Nanobody substitutions against a MarR family regulator

The surface covered by the nanobody was a set of helices bearing aromatic, aliphatic and charged side chains, bordered by a short polar loop and the C-terminal tail. It belonged to a DNA-binding MarR family transcriptional regulator from Actinomycetes.

Target sequence: MTTRWLDQDERAVWMRLQVIGEWLPNAVEAQLRRDAGLTRYEYYVLVILSESPDRSRLMSDLAAATNGSLSRLSHAAAKLEANGFITRDFAPGQRRSTMATLTEEGWRKLVDAAPGHVENVRQLLFDRLTPEQTKALLDALDPLFGPGWQVRVGLPPNC

Starting nanobody (VHH): QVQLQESGGGLVQAGGSLRLSCAASGSVSSISYMGWYRQAPGKLRELVAAINRHGYAIYADSVKGRFTISRDNAKNTVYLQMNSLKAEDTAVYYCNAISFYFLFLQQYWGQGTQVTVSS

This is the structural model for those sequences.
Amino acid sequence: MTTRWLDQDERAVWMRLQVIGEWLPNAVEAQLRRDAGLTRYEYYVLVILSESPDRSRLMSDLAAATNGSLSRLSHAAAKLEANGFITRDFAPGQRRSTMATLTEEGWRKLVDAAPGHVENVRQLLFDRLTPEQTKALLDALDPLFGPGWQVRVGLPPNC
Amino acid sequence: QVQLQESGGGLVQAGGSLRLSCAASGSVSSISYMGWYRQAPGKLRELVAAINRHGYAIYADSVKGRFTISRDNAKNTVYLQMNSLKAEDTAVYYCNAISFYFLFLQQYWGQGTQVTVSS
Repeated sequence: MTTRWLDQDERAVWMRLQVIGEWLPNAVEAQLRRDAGLTRYEYYVLVILSESPDRSRLMSDLAAATNGSLSRLSHAAAKLEANGFITRDFAPGQRRSTMATLTEEGWRKLVDAAPGHVENVRQLLFDRLTPEQTKALLDALDPLFGPGWQVRVGLPPNC
Repeated sequence: QVQLQESGGGLVQAGGSLRLSCAASGSVSSISYMGWYRQAPGKLRELVAAINRHGYAIYADSVKGRFTISRDNAKNTVYLQMNSLKAEDTAVYYCNAISFYFLFLQQYWGQGTQVTVSS
């Protein structure tokens, strides 16, 4: 089988995607740390809890849902609990399981951070594009995802 | 694009009751939270109540025990039952919806409905 090397346009796109894949998450975290005092992972923990039934999850389930280790989650949870954004308690029933629950103050923190986060996303990306370029980018990205990808990552269909 | 339509505002005597409704249309499957904020003249807009798609509700301290939020997911409608109304509840009440897109939080707002509580 002969290697199908990338052509010039394919390499240019590949390089830009690799750079954006590192630069964009770092820029998002920088804004969250500056304006909300949260890491990106801590913010995501709050989001997942806010969407959970009773705004609670077992710590093991929360680690899985946030794609983090239990150790990483435990460190984030300690900070979030110290700030009053979550509580941790033994789960109802048996099994020495720990539940994390979003507090009202944690929910307010999440909602209050949204306008600054939105403005950052606009400045990083969409203010630099025309509406036509945004549409073209969406059209180019869509084939890269398999059917039903939105559901697999917890997003609504047709997102 | 989510559109929110409030109804049920009006004038009511102190101690009375009023029920607000807010129907959502458009991209409604994306909505995680629905709820109500209020703004009295010269004051900042404040949360009244919010409810997630699973039925878990959050209330401002000032309304706990008097107001109840509920959600009919089949109709994409949220209701605010306001009992034991006081003069300080007088405000414009705004329906609010929150959608999450990964780490991104989007808010939608209704046009507002006036609630006036007379002595």

All structures and outcomes here came from computation, and no affinity was measured. Residues are numbered sequentially along each chain, without an antibody scheme. Each step was compared with the parent sequence, meaning the best design up to that point.

Step 1 put aspartate in place of Tyr33 in CDR1. The tyrosine had hydrogen-bonded to the backbone of target Ser50 and rested against Ser50 and Trp107. Computed binding went down. Aspartate formed a salt bridge with target Arg55, which apparently could not repay the lost ring contacts and hydrogen bond. Polar links from binder Ser32 and Lys64 also disappeared.

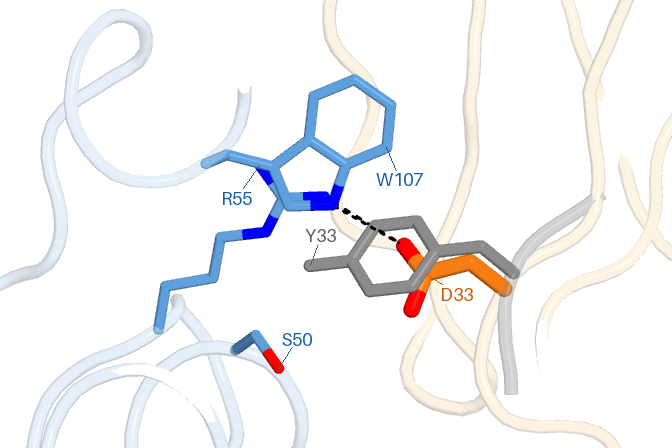
Aspartate (orange) in place of Tyr33 (gray), with target Ser50, Arg55 and Trp107 in blue. In every panel, a dashed line is a polar contact in that particular model; the text counts only contacts that most of the models share.

Step 2 tried glycine in place of Leu103 in CDR3, which had lain against target Arg40, Tyr43 and Tyr44 and made a backbone hydrogen bond to His117. Predicted affinity decreased sharply. No reliable binding pose emerged, probably because glycine removed a hydrophobic anchor and loosened the loop.

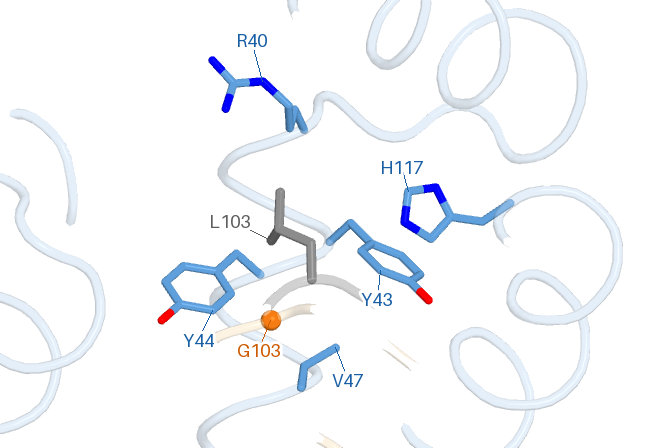
Glycine in place of Leu103, with target Arg40, Tyr43, Tyr44 and His117.

Step 3 combined glycine in place of Leu103 with leucine in place of neighbouring Phe104, which had touched target Val118. This was a far poorer predicted binder, and its placement was uncertain. The glycine alone had done similar damage, so little could be learned about position 104.

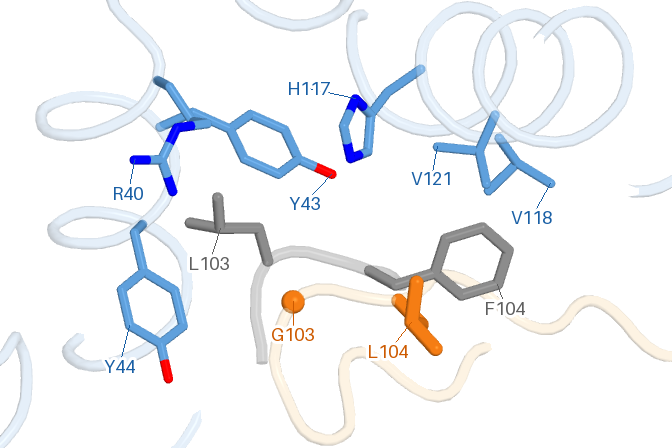
Glycine in place of Leu103 and leucine in place of Phe104, with target Tyr43, Tyr44, His117 and Val118.

Step 4 introduced tryptophan in place of Tyr33, the CDR1 partner of target Ser50 and Trp107. The substitution was predicted to be beneficial and entered the parent sequence. Tryptophan kept the hydrogen bond and the Trp107 contact while reaching target Arg55, and binder His54 now pressed on target Ser52. The broader ring likely offered more packing surface while still supplying a hydrogen-bond donor.

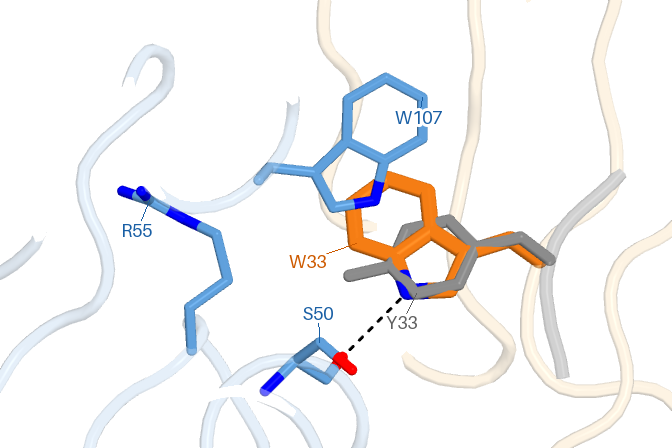
Tryptophan in place of Tyr33, with target Ser50, Arg55 and Trp107.

Step 5 set phenylalanine in place of that Trp33 and glutamine in place of Phe100, a CDR3 residue lying on target Val47, Glu51 and Leu110. The pair was predicted to destabilize the complex severely, and no dependable pose was found. Losing the donor at 33 or putting a polar amide on a largely hydrophobic patch could each have been responsible.

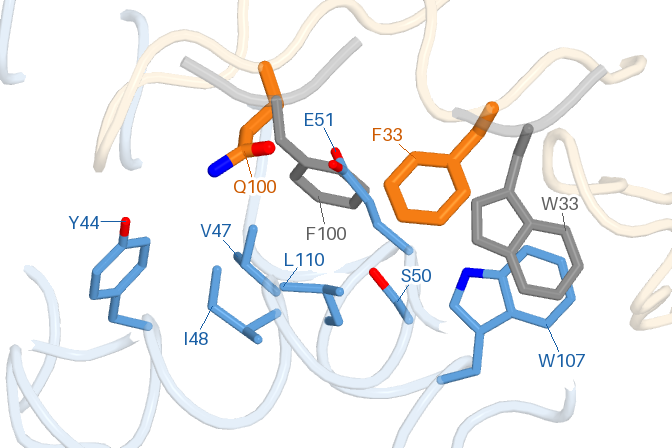
Phenylalanine in place of Trp33 and glutamine in place of Phe100, with target Val47, Ser50, Trp107 and Leu110.

Step 6 placed histidine in place of Asn52 in CDR2, which had only grazed target Ser50, Ser52 and Arg55. Predicted affinity decreased. Histidine brushed target Ser50 and Glu51, and although binder Ile98 gained contact with target Val111, binder Trp33 and His54 lost their hydrogen bonds to the target backbone. The bulkier ring may have displaced these neighbours.

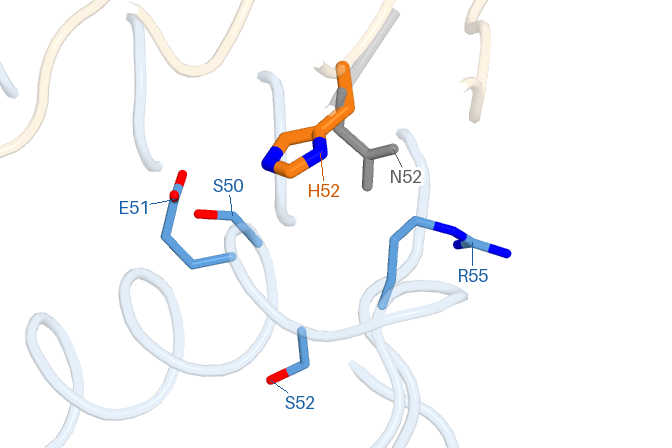
Histidine in place of Asn52, with target Ser50, Glu51, Ser52 and Arg55.

Step 7 used valine in place of Phe102, whose ring had extended from CDR3 to target Tyr44. The result was a poorer predicted binder. Valine touched target Leu155 instead, and was presumably too short to preserve the contact with the tyrosine.

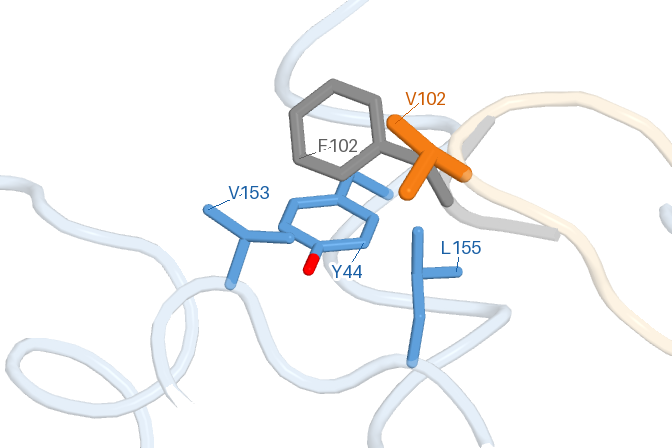
Valine in place of Phe102, with target Tyr44, Val153 and Leu155.

Step 8 changed CDR2, with aspartate in place of Tyr56 and arginine in place of Ile58. The tyrosine had leaned on and hydrogen-bonded to target Arg55, and the isoleucine had touched target Glu104 and Trp107. Computed binding went down. Aspartate hydrogen-bonded to the backbone of target Asp54, and arginine formed a salt bridge with Glu104. However, each sat near a like charge, target Asp54 and Arg108 respectively, so repulsion at either site may have outweighed the gains.

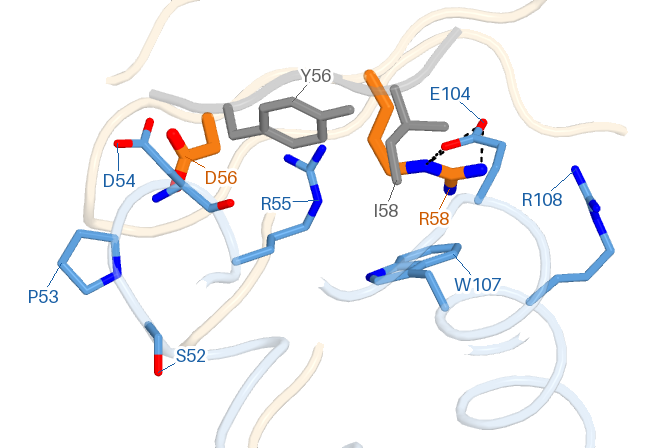
Aspartate in place of Tyr56 and arginine in place of Ile58, with target Asp54, Arg55, Glu104 and Arg108.

Step 9 put leucine in place of His54 in CDR2. The histidine had hydrogen-bonded to the backbone of target Glu51 and lain against Ser52 and Pro53. The substitution was predicted to be strongly deleterious, and the nanobody could not be positioned with confidence. A branched aliphatic side chain may have suited this polar loop less well than a flat ring.

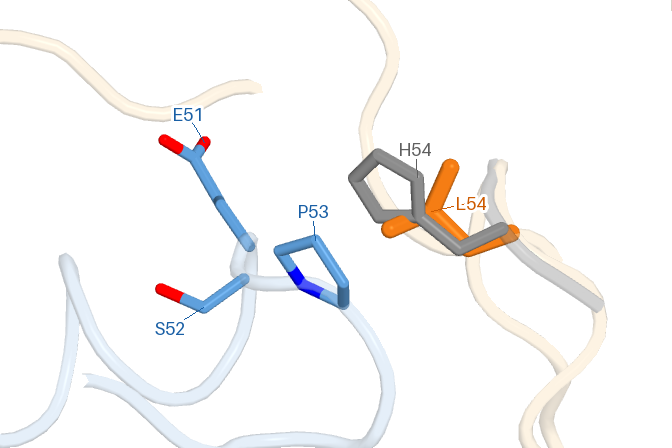
Leucine in place of His54, with target Glu51, Ser52 and Pro53.

Step 10 paired leucine in place of Phe104 with glycine in place of Leu105, both in CDR3. The phenylalanine had contacted target His117, Val118 and Val121, and Leu105 had covered target Leu110, Val111 and Ala114. Predicted affinity increased, and both substitutions were carried forward. The new leucine retained His117 and Val118, while glycine only skimmed Ala114. Binder Phe102 gained target Val153 and Leu155, and binder Leu103 gained target Tyr43 but lost its hydrogen bond to His117. The smaller residues perhaps let the loop settle differently, though neither could be credited alone.

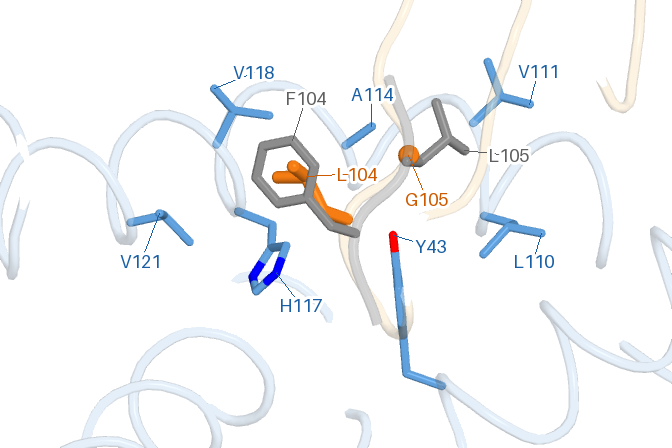
Leucine in place of Phe104 and glycine in place of Leu105, with target Leu110, Ala114, His117 and Val118.

Step 11 tried tyrosine in place of His54, which still engaged target Glu51, Ser52 and Pro53. This was predicted to be neutral, and the parent sequence kept histidine. Tyrosine lay against Ser52 and Pro53 without the hydrogen bond to Glu51. Set beside the leucine result, this suggested that a flat ring mattered more than that bond.

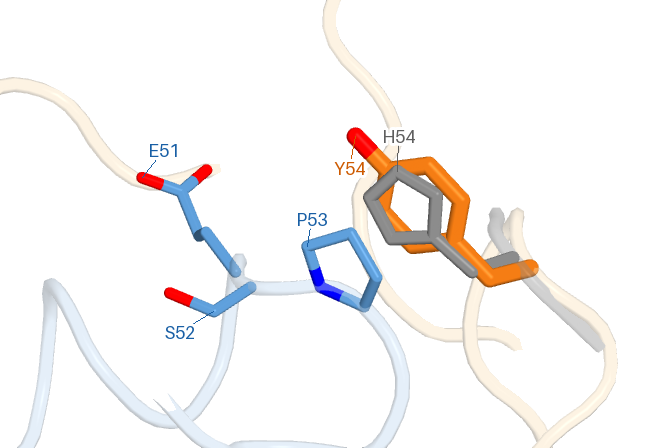
Tyrosine in place of His54, with target Glu51, Ser52 and Pro53.

Step 12 brought phenylalanine in place of Leu103 and serine in place of Gln107, both in CDR3. The leucine had nestled among target Arg40, Tyr43, Tyr44 and His117, and the glutamine had hydrogen-bonded to the backbone of target Val111. Computed binding went down steeply. Phenylalanine kept all those partners except His117, serine made no lasting contact, and binder Phe102 lost target Leu155. An oversized ring, the missing hydrogen bond or both may have been the cause.

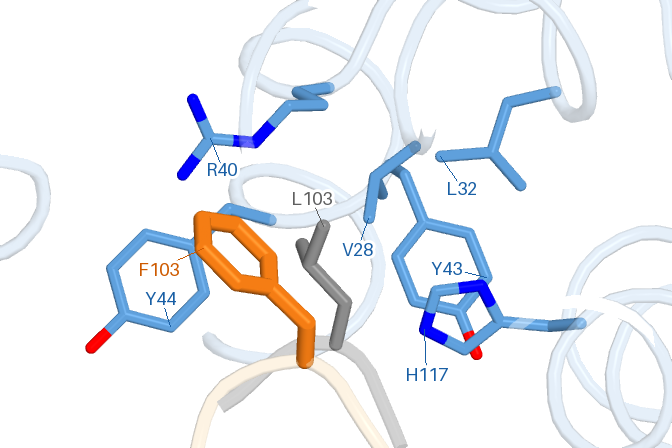
Phenylalanine in place of Leu103, with target Arg40, Tyr43, Tyr44 and His117.

Step 13 had arginine in place of Phe100 and leucine in place of Phe102. The first of these CDR3 rings had covered target Val47, Glu51 and Leu110, and the second target Tyr44, Val153 and Leu155. Predicted affinity decreased greatly, leaving no trustworthy pose. Burying a charge was a plausible cause, but its effect could not be separated from the loss of the second ring.

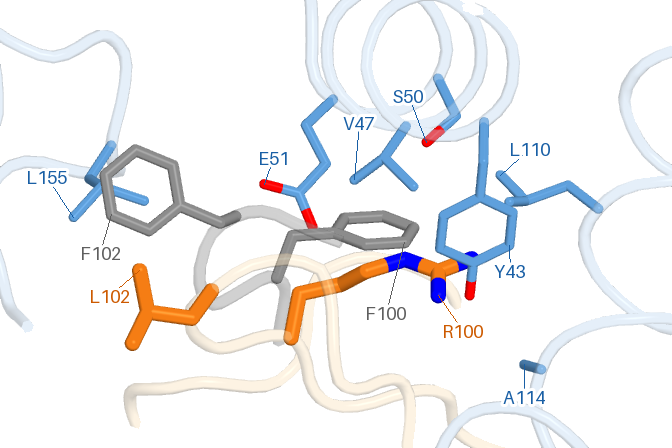
Arginine in place of Phe100 and leucine in place of Phe102, with target Val47, Glu51, Leu110 and Leu155.

Step 14 put serine in place of Tyr56, the CDR2 residue that had touched target Asp54 and Arg55 and hydrogen-bonded to the latter. It was predicted to stabilize the complex and joined the parent sequence. Serine kept the Asp54 contact and the hydrogen bond, while binder Asp61 came near the like charge of target Glu104. A small hydroxyl side chain seemed sufficient, but the contacts did not explain the gain.

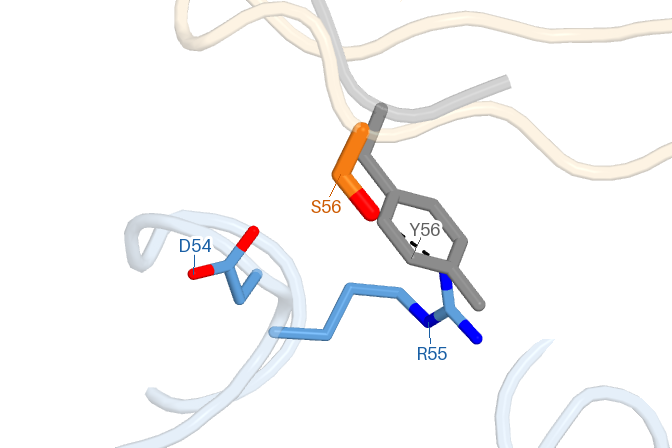
Serine in place of Tyr56, with target Asp54 and Arg55.

Step 15 introduced valine in place of Tyr101 in CDR3, which had rested on Pro156 and Cys159 in the target's tail. The substitution was predicted to be deleterious. Valine met target Leu155 instead, and binder Phe100 lost contact with target Glu51. The shorter side chain probably could not reach as far along the tail.

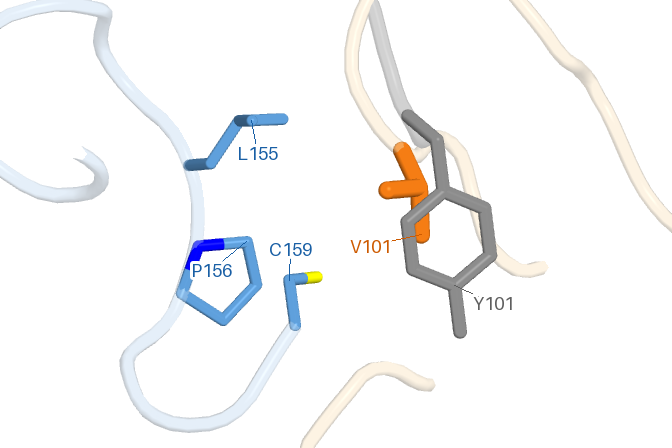
Valine in place of Tyr101, with target Leu155, Pro156 and Cys159.

The best design overall carried Trp33, Ser56, Leu104 and Gly105. It was a far better predicted binder than the starting nanobody, with a confidently modelled interface.

Final sequence: QVQLQESGGGLVQAGGSLRLSCAASGSVSSISWMGWYRQAPGKLRELVAAINRHGSAIYADSVKGRFTISRDNAKNTVYLQMNSLKAEDTAVYYCNAISFYFLLGQQYWGQGTQVTVSS

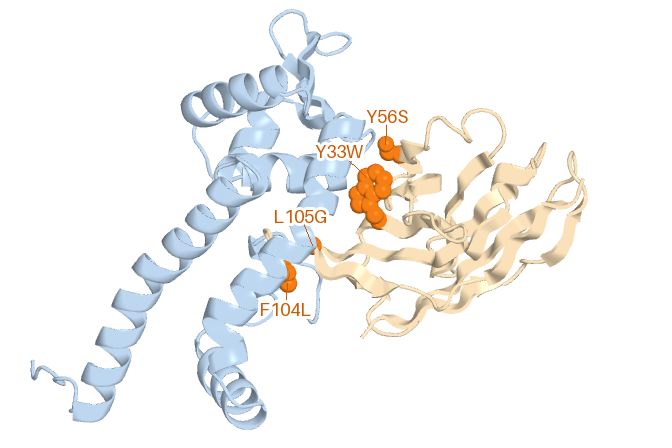
The whole final complex, with the target pale blue, the binder pale orange and the side chains that differ from the start as orange spheres.

Taken together, the predictions favored a hydrophobic CDR3, with aromatic Phe100 over target Val47 and Leu110, Tyr101 along the tail, and Phe102 between the tail and target Tyr44. They favored leucine at 103 against target Tyr43 and Tyr44, followed by the compact pair Leu104 and Gly105. Beside target Trp107 they preferred a large aromatic hydrogen-bond donor at binder position 33, with binder Leu47, Ala50 and Ile58 sharing that contact. Along the target's polar loop they favored a small asparagine at binder position 52, a flat ring at 54 and a neutral hydroxyl at 56. They disfavored glycine at 103, aspartate at 33, histidine at 52, and aliphatic replacements for the rings at 54, 101 and 102. Every variant that added a charged side chain was a poorer predicted binder, even when a salt bridge formed, although most of those charges arrived alongside another substitution.